Interviewer: The starting design is a nanobody against a phage tail assembly protein from Enterobacteriaceae.

Target: MNKENVVTLDKPVVRGEQIIDQVTLMKPTAGTLRGVSLAAVANAEVDALIKVLPRMTAPMLTEQELAALELPDLVALAGKVVGFLSPSSAQ

Nanobody: EVQLVESGGGLVQPGGSLRLSCAASGGTISGAVIGWFRQAPGKEREFVAAITVSRGRTAYADSVKGRFTISADNSKNTAYLQMNSLKPEDTAVYYCAKSENNEITDWGQGTLVTVSS

Predicted complex (target, then binder):
């Protein structure tokens, strides 16, 4: 597991008897962003983030779970997504 | 392997308070998420509260928010659930659970809480 791409949620997501507090962001490809504006993702627009994050989180977070996140957790995930758009984040 | 032992359950009147303890042995809680779950007769076990021990971050089920408080004391290797304003609907066996890497690895044996009207 690459720790650079792991977000520890401030408020865990609970799914039945599973408590999810660590989410790995997988590096996106152009296919990951299909159907979503690249500019909207680059600007961290909430609607765009909710659409792409299910495709790049492990364990997969659903759109409903993402829509219910508190803002600090959404911002942490957004930072990773936007970070993948920078050449220096390829490390 | 970590052993989790719950204590503090009992009979209490509606509106009353109880504090549950979850003492861990055979391993530390400091790198884990500790959760409380409960199971009422004839129902599935449901989430109550969780704490990310190292960060002190908490989550609560909507049904207990504002009434229950989860905490942890690393020096005692123990997590706590303070239950205030108890209702008959809170009657259940309460289980402590340890979660690592998004999976529960250990369960306690449970402690009974009865809230009688």
């Amino acid at each position: 597991m690459n720790k650079e791409n792991v977000v520890t949620l401030d408020k865990p997501v609970v799914r039945g008897e599973q408590i999810i507090d660590q989410v790995t962001l997988m590096k996106p490809t152009a296919g990951t962003l299909r159907g979503v504006s690249l500019a909207a993702v680059a600007n961290a627009e909430v609607d765009a983030l909710i659409k792409v994050l299910p495709r790049m989180t492990a364990p997969m977070l659903t759109e409903q779970e993402l829509a219910a996140l508190e803002l600090p957790d959404l911002v942490a995930l957004a930072g990773k997504v936007v970070g993948f758009l920078s050449p220096s984040s390829a490390q | 392997e970590v052993q989790l032992v719950e204590s503090g359950g009992g009979l209490v009147q509606p509106g009353g308070s109880l504090r549950l303890s979850c003492a861990a042995s055979g391993g530390t809680i400091s790198g884990a998420v500790i959760g409380w779950f409960r199971q009422a007769p004839g129902k599935e076990r449901e989430f109550v509260a969780a704490i990310t021990v190292s960060r002190g971050r908490t989550a609560y089920a909507d049904s207990v928010k504002g009434r229950f408080t989860i905490s942890a004391d690393n020096s005692k290797n123990t997590a706590y659930l303070q239950m205030n304003s108890l209702k008959p609907e809170d009657t259940a066996v309460y289980y402590c659970a340890k979660s690592e890497n998004n999976e529960i690895t250990d369960w306690g044996q449970g402690t009974l809480v009865t809230v009688s009207s």

Numbering runs sequentially along each chain. How does the binder sit?

Designer: Its V33, F37, A50 and S99 gather around target I19, and its F47 meets target V14. Binder R45 forms a salt bridge with target E17, as R55 and R57 do with target D10. In CDR3, N102 hydrogen-bonds along the target's backbone. All these structures and outcomes are computed, not measured.

Interviewer: Take R57K/N102R. R57 pairs with target D10, while N102 touches target I20 and bonds to Q18, D21 and Q22. Is predicted binding worse or better?

Designer: Much worse, most likely. No reliable binding arrangement emerges. Arginine may be too long for asparagine's backbone bonds, but the edits can't be separated.

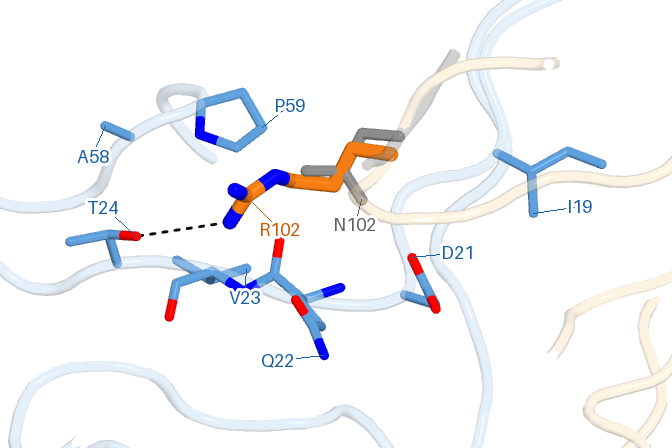
N102R near target D21, Q22 and P59, with the old side chain gray, the new one orange and target residues blue. The close-ups each come from a single predicted structure, whose polar contacts are dashed; only those that persist from model to model count as bonds in the text.

Interviewer: S99 rests against target I19. Does S99T make a better binder?

Designer: No, a worse one in the prediction. Threonine only grazes I19, so its extra methyl may fit poorly.

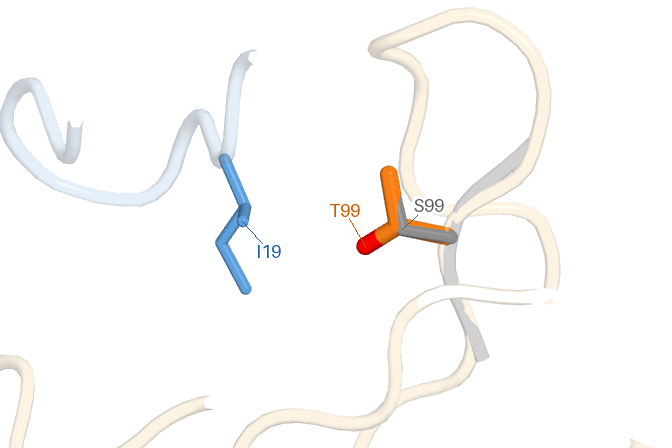
S99T beside target I19.

Interviewer: In T58Y/N102A, T58 brushes target K11 and N102 bonds to the target backbone. I claim mutant and parent sequence bind about equally. True or false?

Designer: False; the mutant is predicted to bind worse. Tyrosine merely skims target K11 and P12. Alanine still meets target I20, but the hydrogen bonds vanish, plausibly explaining the decline.

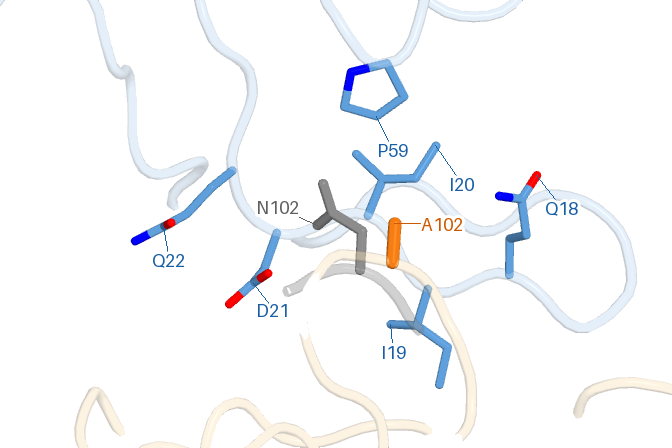
N102A with target Q18 through Q22 and P59.

Interviewer: What would you expect from S99E, replacing that serine against target I19?

Designer: Expect weaker binding. Glutamate keeps the contact but brings negative charge near target D21, which probably repels it.

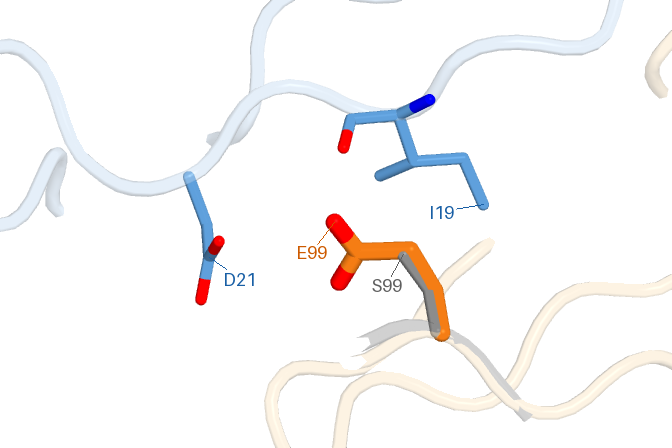
S99E with target I19 and D21.

Interviewer: N102M/I104N changes the backbone-bonding asparagine and an isoleucine grazing target E17. Does the binder hold on differently?

Designer: Yes, it is predicted to lose much of its hold, with no dependable placement. Methionine lacks asparagine's hydrogen-bonding amide, though I104N may contribute too.

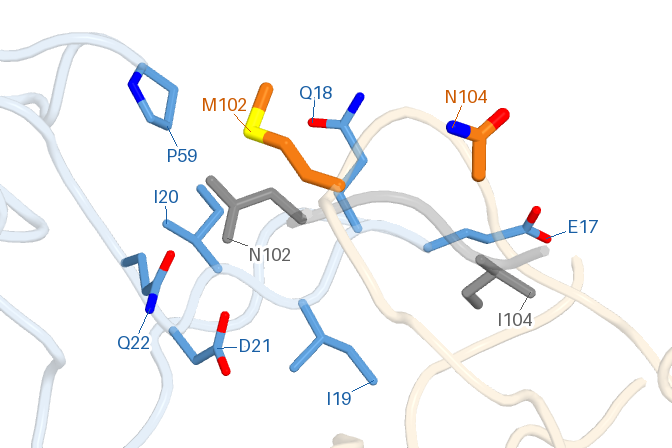
N102M/I104N with target E17 through Q22 and P59.

Interviewer: Neither G31 nor E103 touches the target consistently. What does G31T/E103R do to affinity?

Designer: It leaves predicted affinity about the same. Threonine finds no lasting partner and arginine only brushes target I19, so both seem peripheral. We keep the starting sequence.

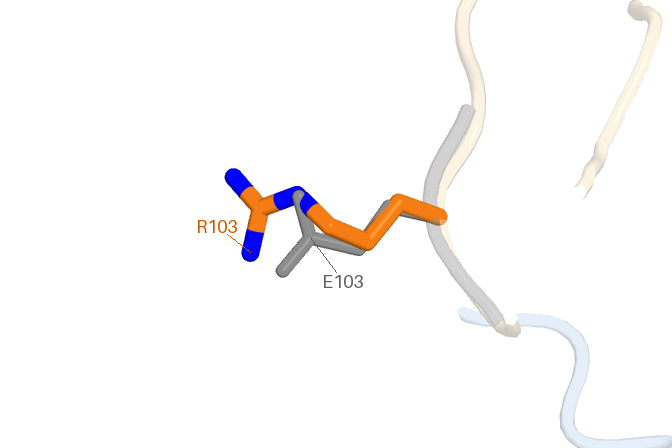
Close-up of E103R, with no target residue near enough to draw.

Interviewer: S99I puts a hydrophobic side chain where serine meets target I19. Worse or better?

Designer: Worse, by the prediction. Isoleucine touches I19 and binder F47 joins it, but binder V33 loses I19 and W107 loses target E17. The bulk seems to shift the surrounding fit.

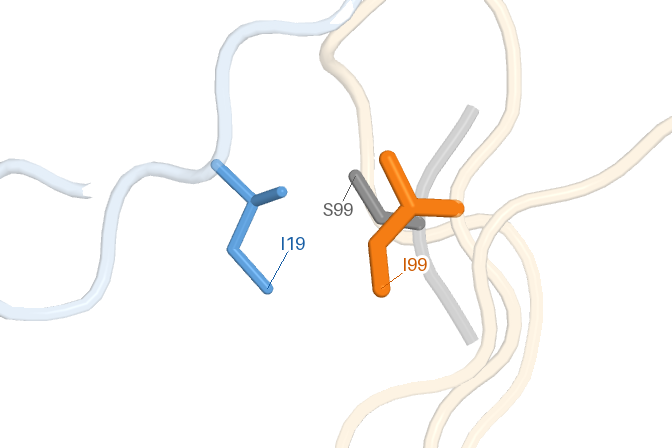
S99I beside target I19.

Interviewer: R57G removes a side chain that lies against target D10 and forms a salt bridge with it. Does that make a better binder?

Designer: Yes, the prediction says so, and this becomes the parent sequence. Glycine hardly touches the target, but binder T52 now bonds to D10's backbone and binder A59 meets target P12. Removing arginine may let CDR2 settle closer, while R55 still pairs with D10.

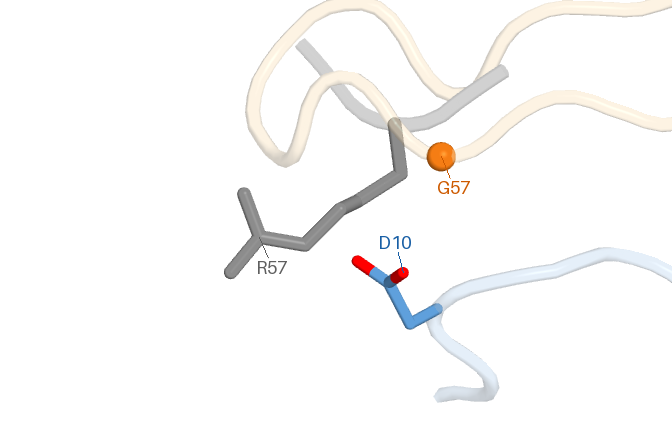
R57G beside target D10.

Interviewer: S99M again replaces the serine against target I19. True or false: it binds about as well as the new parent sequence?

Designer: False; predicted binding is far worse. Methionine reaches I19, but binder V33 loses that contact, T52 its bond to target D10, and A59 its contact with target K11. Crowding is again the likely cause.

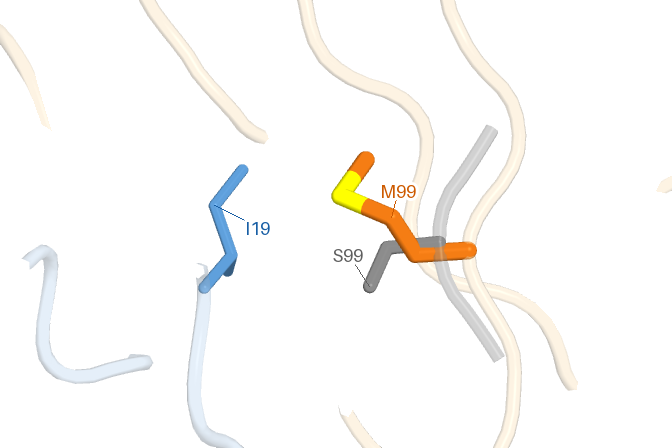
S99M beside target I19.

Interviewer: A50 touches target I19, while T52 meets target P12 and bonds to D10's backbone. What would you expect from A50Y/T52F?

Designer: Expect stronger binding; both edits enter the parent sequence. Y50 spans target K11, P12, V14 and I19 and hydrogen-bonds to P12's backbone. F52 covers target T8, P12 and D21, and binder N101 gains bonds to target D21 and Q22. Together the rings probably fill space left open by smaller residues, outweighing a few lost contacts.

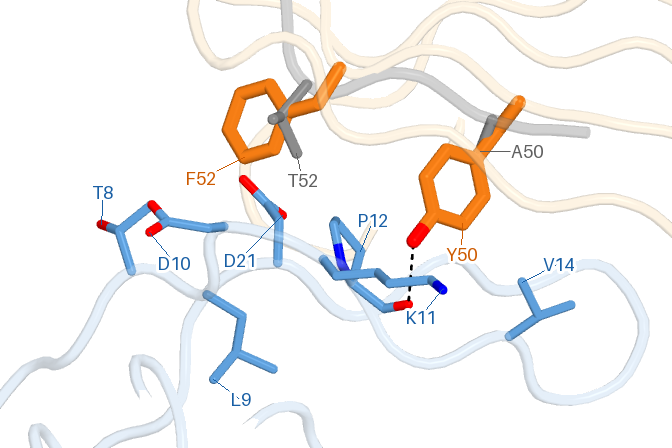
A50Y/T52F with target T8 through P12, V14 and D21.

Interviewer: R55 now leans on target T8 and pairs with D10. With R55Q, does the hold change?

Designer: Yes, the modelled hold weakens greatly. Glutamine only skims target T8, L9 and D10, and binder N101 loses its bond to target D21. A neutral amide apparently can't replace the salt bridge.

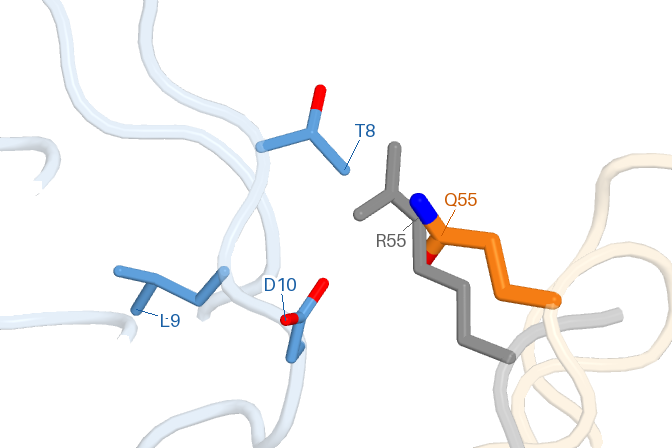
R55Q with target T8, L9 and D10.

Interviewer: And R55Y, putting a ring in place of that arginine beside target T8 and D10? What happens to affinity?

Designer: Predicted affinity falls sharply, and no convincing complex forms. Tyrosine also lacks the positive charge that D10 seems to need.

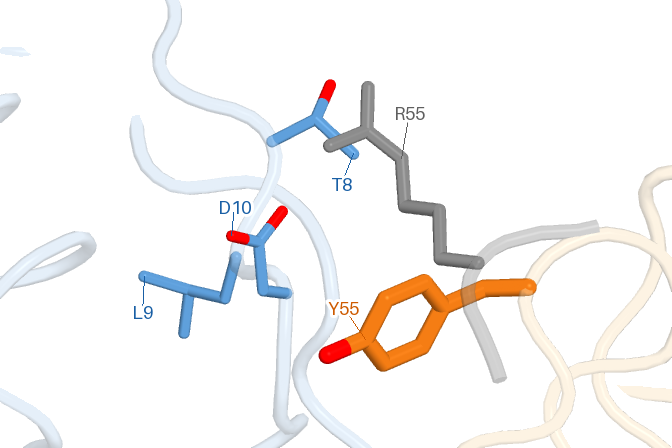
R55Y with target T8, L9 and D10.

Interviewer: G57P/I104E changes residues that just brush target D10 and E17, respectively. Worse or better?

Designer: Far worse, most likely, with no trustworthy arrangement to inspect. Proline could constrain CDR2, or glutamate could repel E17; either might be responsible.

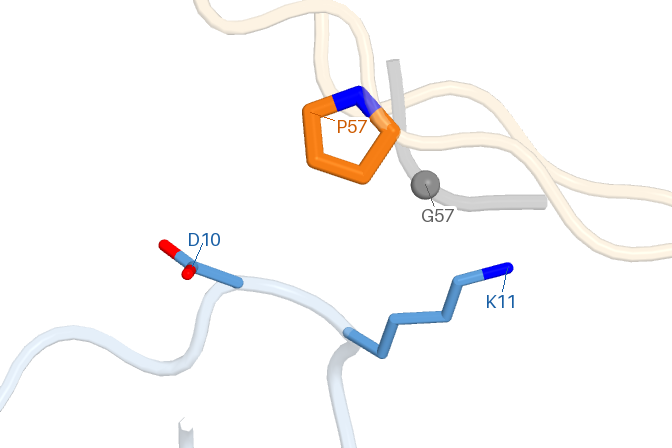
G57P with target D10 and K11.

Interviewer: G35 has no consistent target contact, and E100 grazes target D21. Does G35A/E100V make a better binder?

Designer: Yes, it is predicted to, and both edits carry forward. Alanine lightly touches target I19, valine has no steady partner, and binder N101 loses its bond to D21. These contacts hardly explain the gain, though removing negative charge near D21 may help.

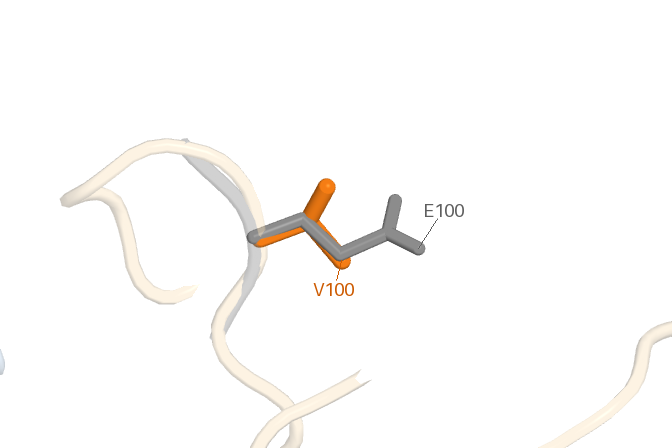
Close-up of E100V, with no target residue near enough to draw.

Interviewer: Y50I/F52W changes both rings around target P12, including the one bonded to its backbone. True or false: binding stays about equal?

Designer: False; it is predicted to be much worse. Tryptophan keeps phenylalanine's partners, but isoleucine loses target K11 and the P12 bond, and binder N102 lets go of target Q18. Losing tyrosine's hydroxyl may matter, as may tryptophan's bulk.

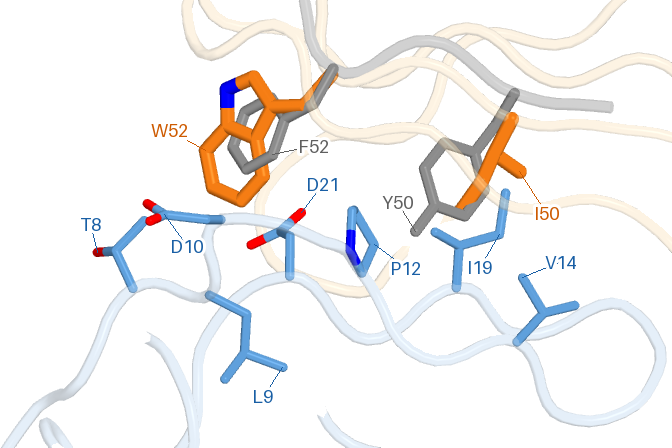
Y50I/F52W with target residues including T8, P12, V14 and I19.

Interviewer: T58 skims target K11, and S99 touches target I19. What would you expect from T58Q/S99P?

Designer: Expect weaker binding. Each keeps its contact, but binder V33 shifts from I19 to target D21, F52 loses D21, and N101 loses target Q22. Despite a new backbone bond between binder N102 and I19, proline may reshape CDR3 unfavorably, though it isn't tried alone.

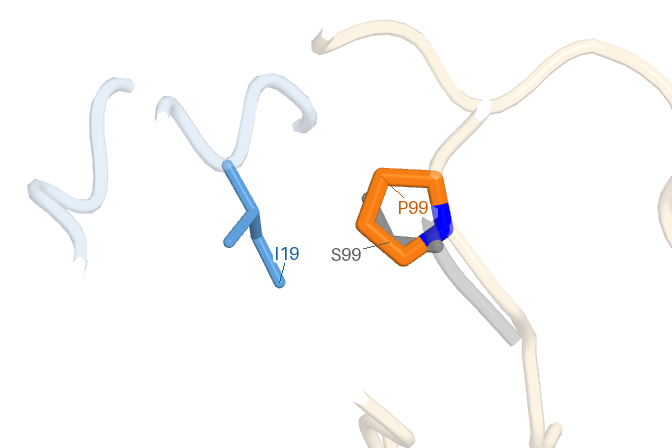
S99P beside target I19.

Interviewer: F52 covers target T8, P12 and D21, and N102 bonds to target Q18, D21 and Q22. Does F52Y/N102M change the hold?

Designer: Yes, the predicted hold is far weaker. Tyrosine keeps the same partners. Methionine touches target Q18, I20 and P59, but only its own backbone bond to D21 remains. The lost hydrogen bonds are the likelier cause, although F52Y could share the blame.

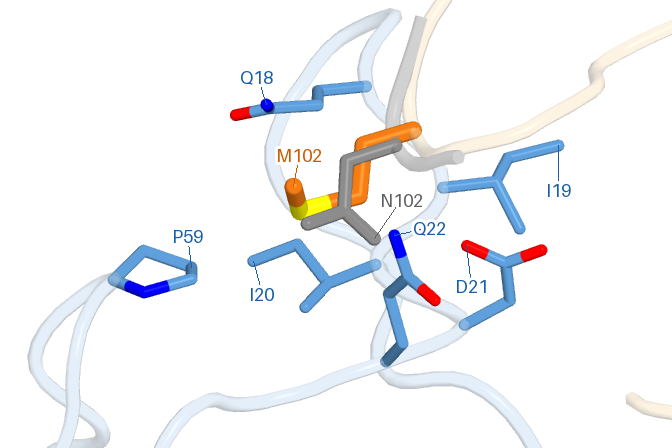
N102M with target Q18 through Q22 and P59.

Interviewer: F52L/R55T replaces the ring on target P12 and the arginine paired with target D10. What does it do to affinity?

Designer: It reduces predicted affinity. Leucine only brushes target L9, D10 and P12, and threonine makes no lasting contact. Both are probably too short, and the salt bridge is gone.

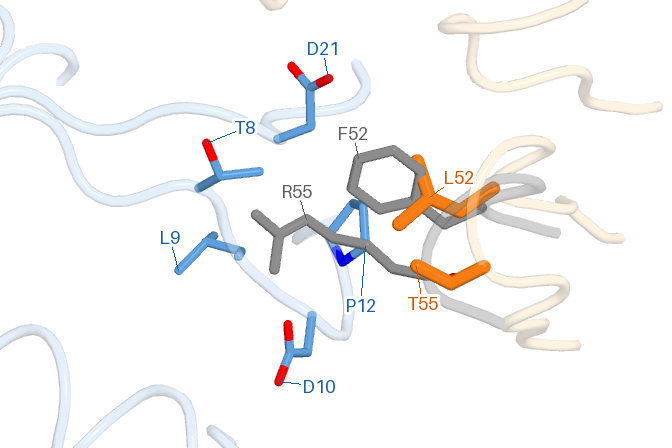
F52L/R55T with target T8, L9, D10, P12 and D21.

Interviewer: Which design comes out best overall?

Designer: The one carrying G35A/A50Y/T52F/R57G/E100V. It is predicted to bind far better than the start, with a confidently modelled interface.

Its sequence: EVQLVESGGGLVQPGGSLRLSCAASGGTISGAVIAWFRQAPGKEREFVAYIFVSRGGTAYADSVKGRFTISADNSKNTAYLQMNSLKPEDTAVYYCAKSVNNEITDWGQGTLVTVSS

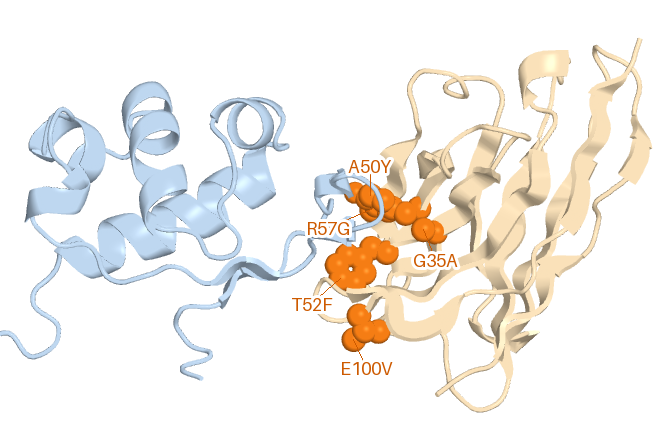
The final complex, with the target pale blue, the binder pale orange and side chains that differ from the start as orange spheres.

Interviewer: So what does this target want from a binder?

Designer: The predictions favor tyrosine at binder position 50 and phenylalanine at 52, together covering the surface around target P12. They favor arginine at 55 for target D10, glycine over arginine at 57, and asparagine at 102 to hydrogen-bond with the target backbone at D21 and Q22. Position 99 does best as a small serine beside target I19, and alanine at 35 with valine at 100 helps as a pair.

Binder V33 on target I19, F47 on V14, N101 on Q22, and F37, R45 and W107 around E17 complete the modelled interface, though none is varied. The predictions argue against larger side chains at 99, especially methionine, against acidic ones near target D21, and against giving up the charge at 55 or the amide at 102.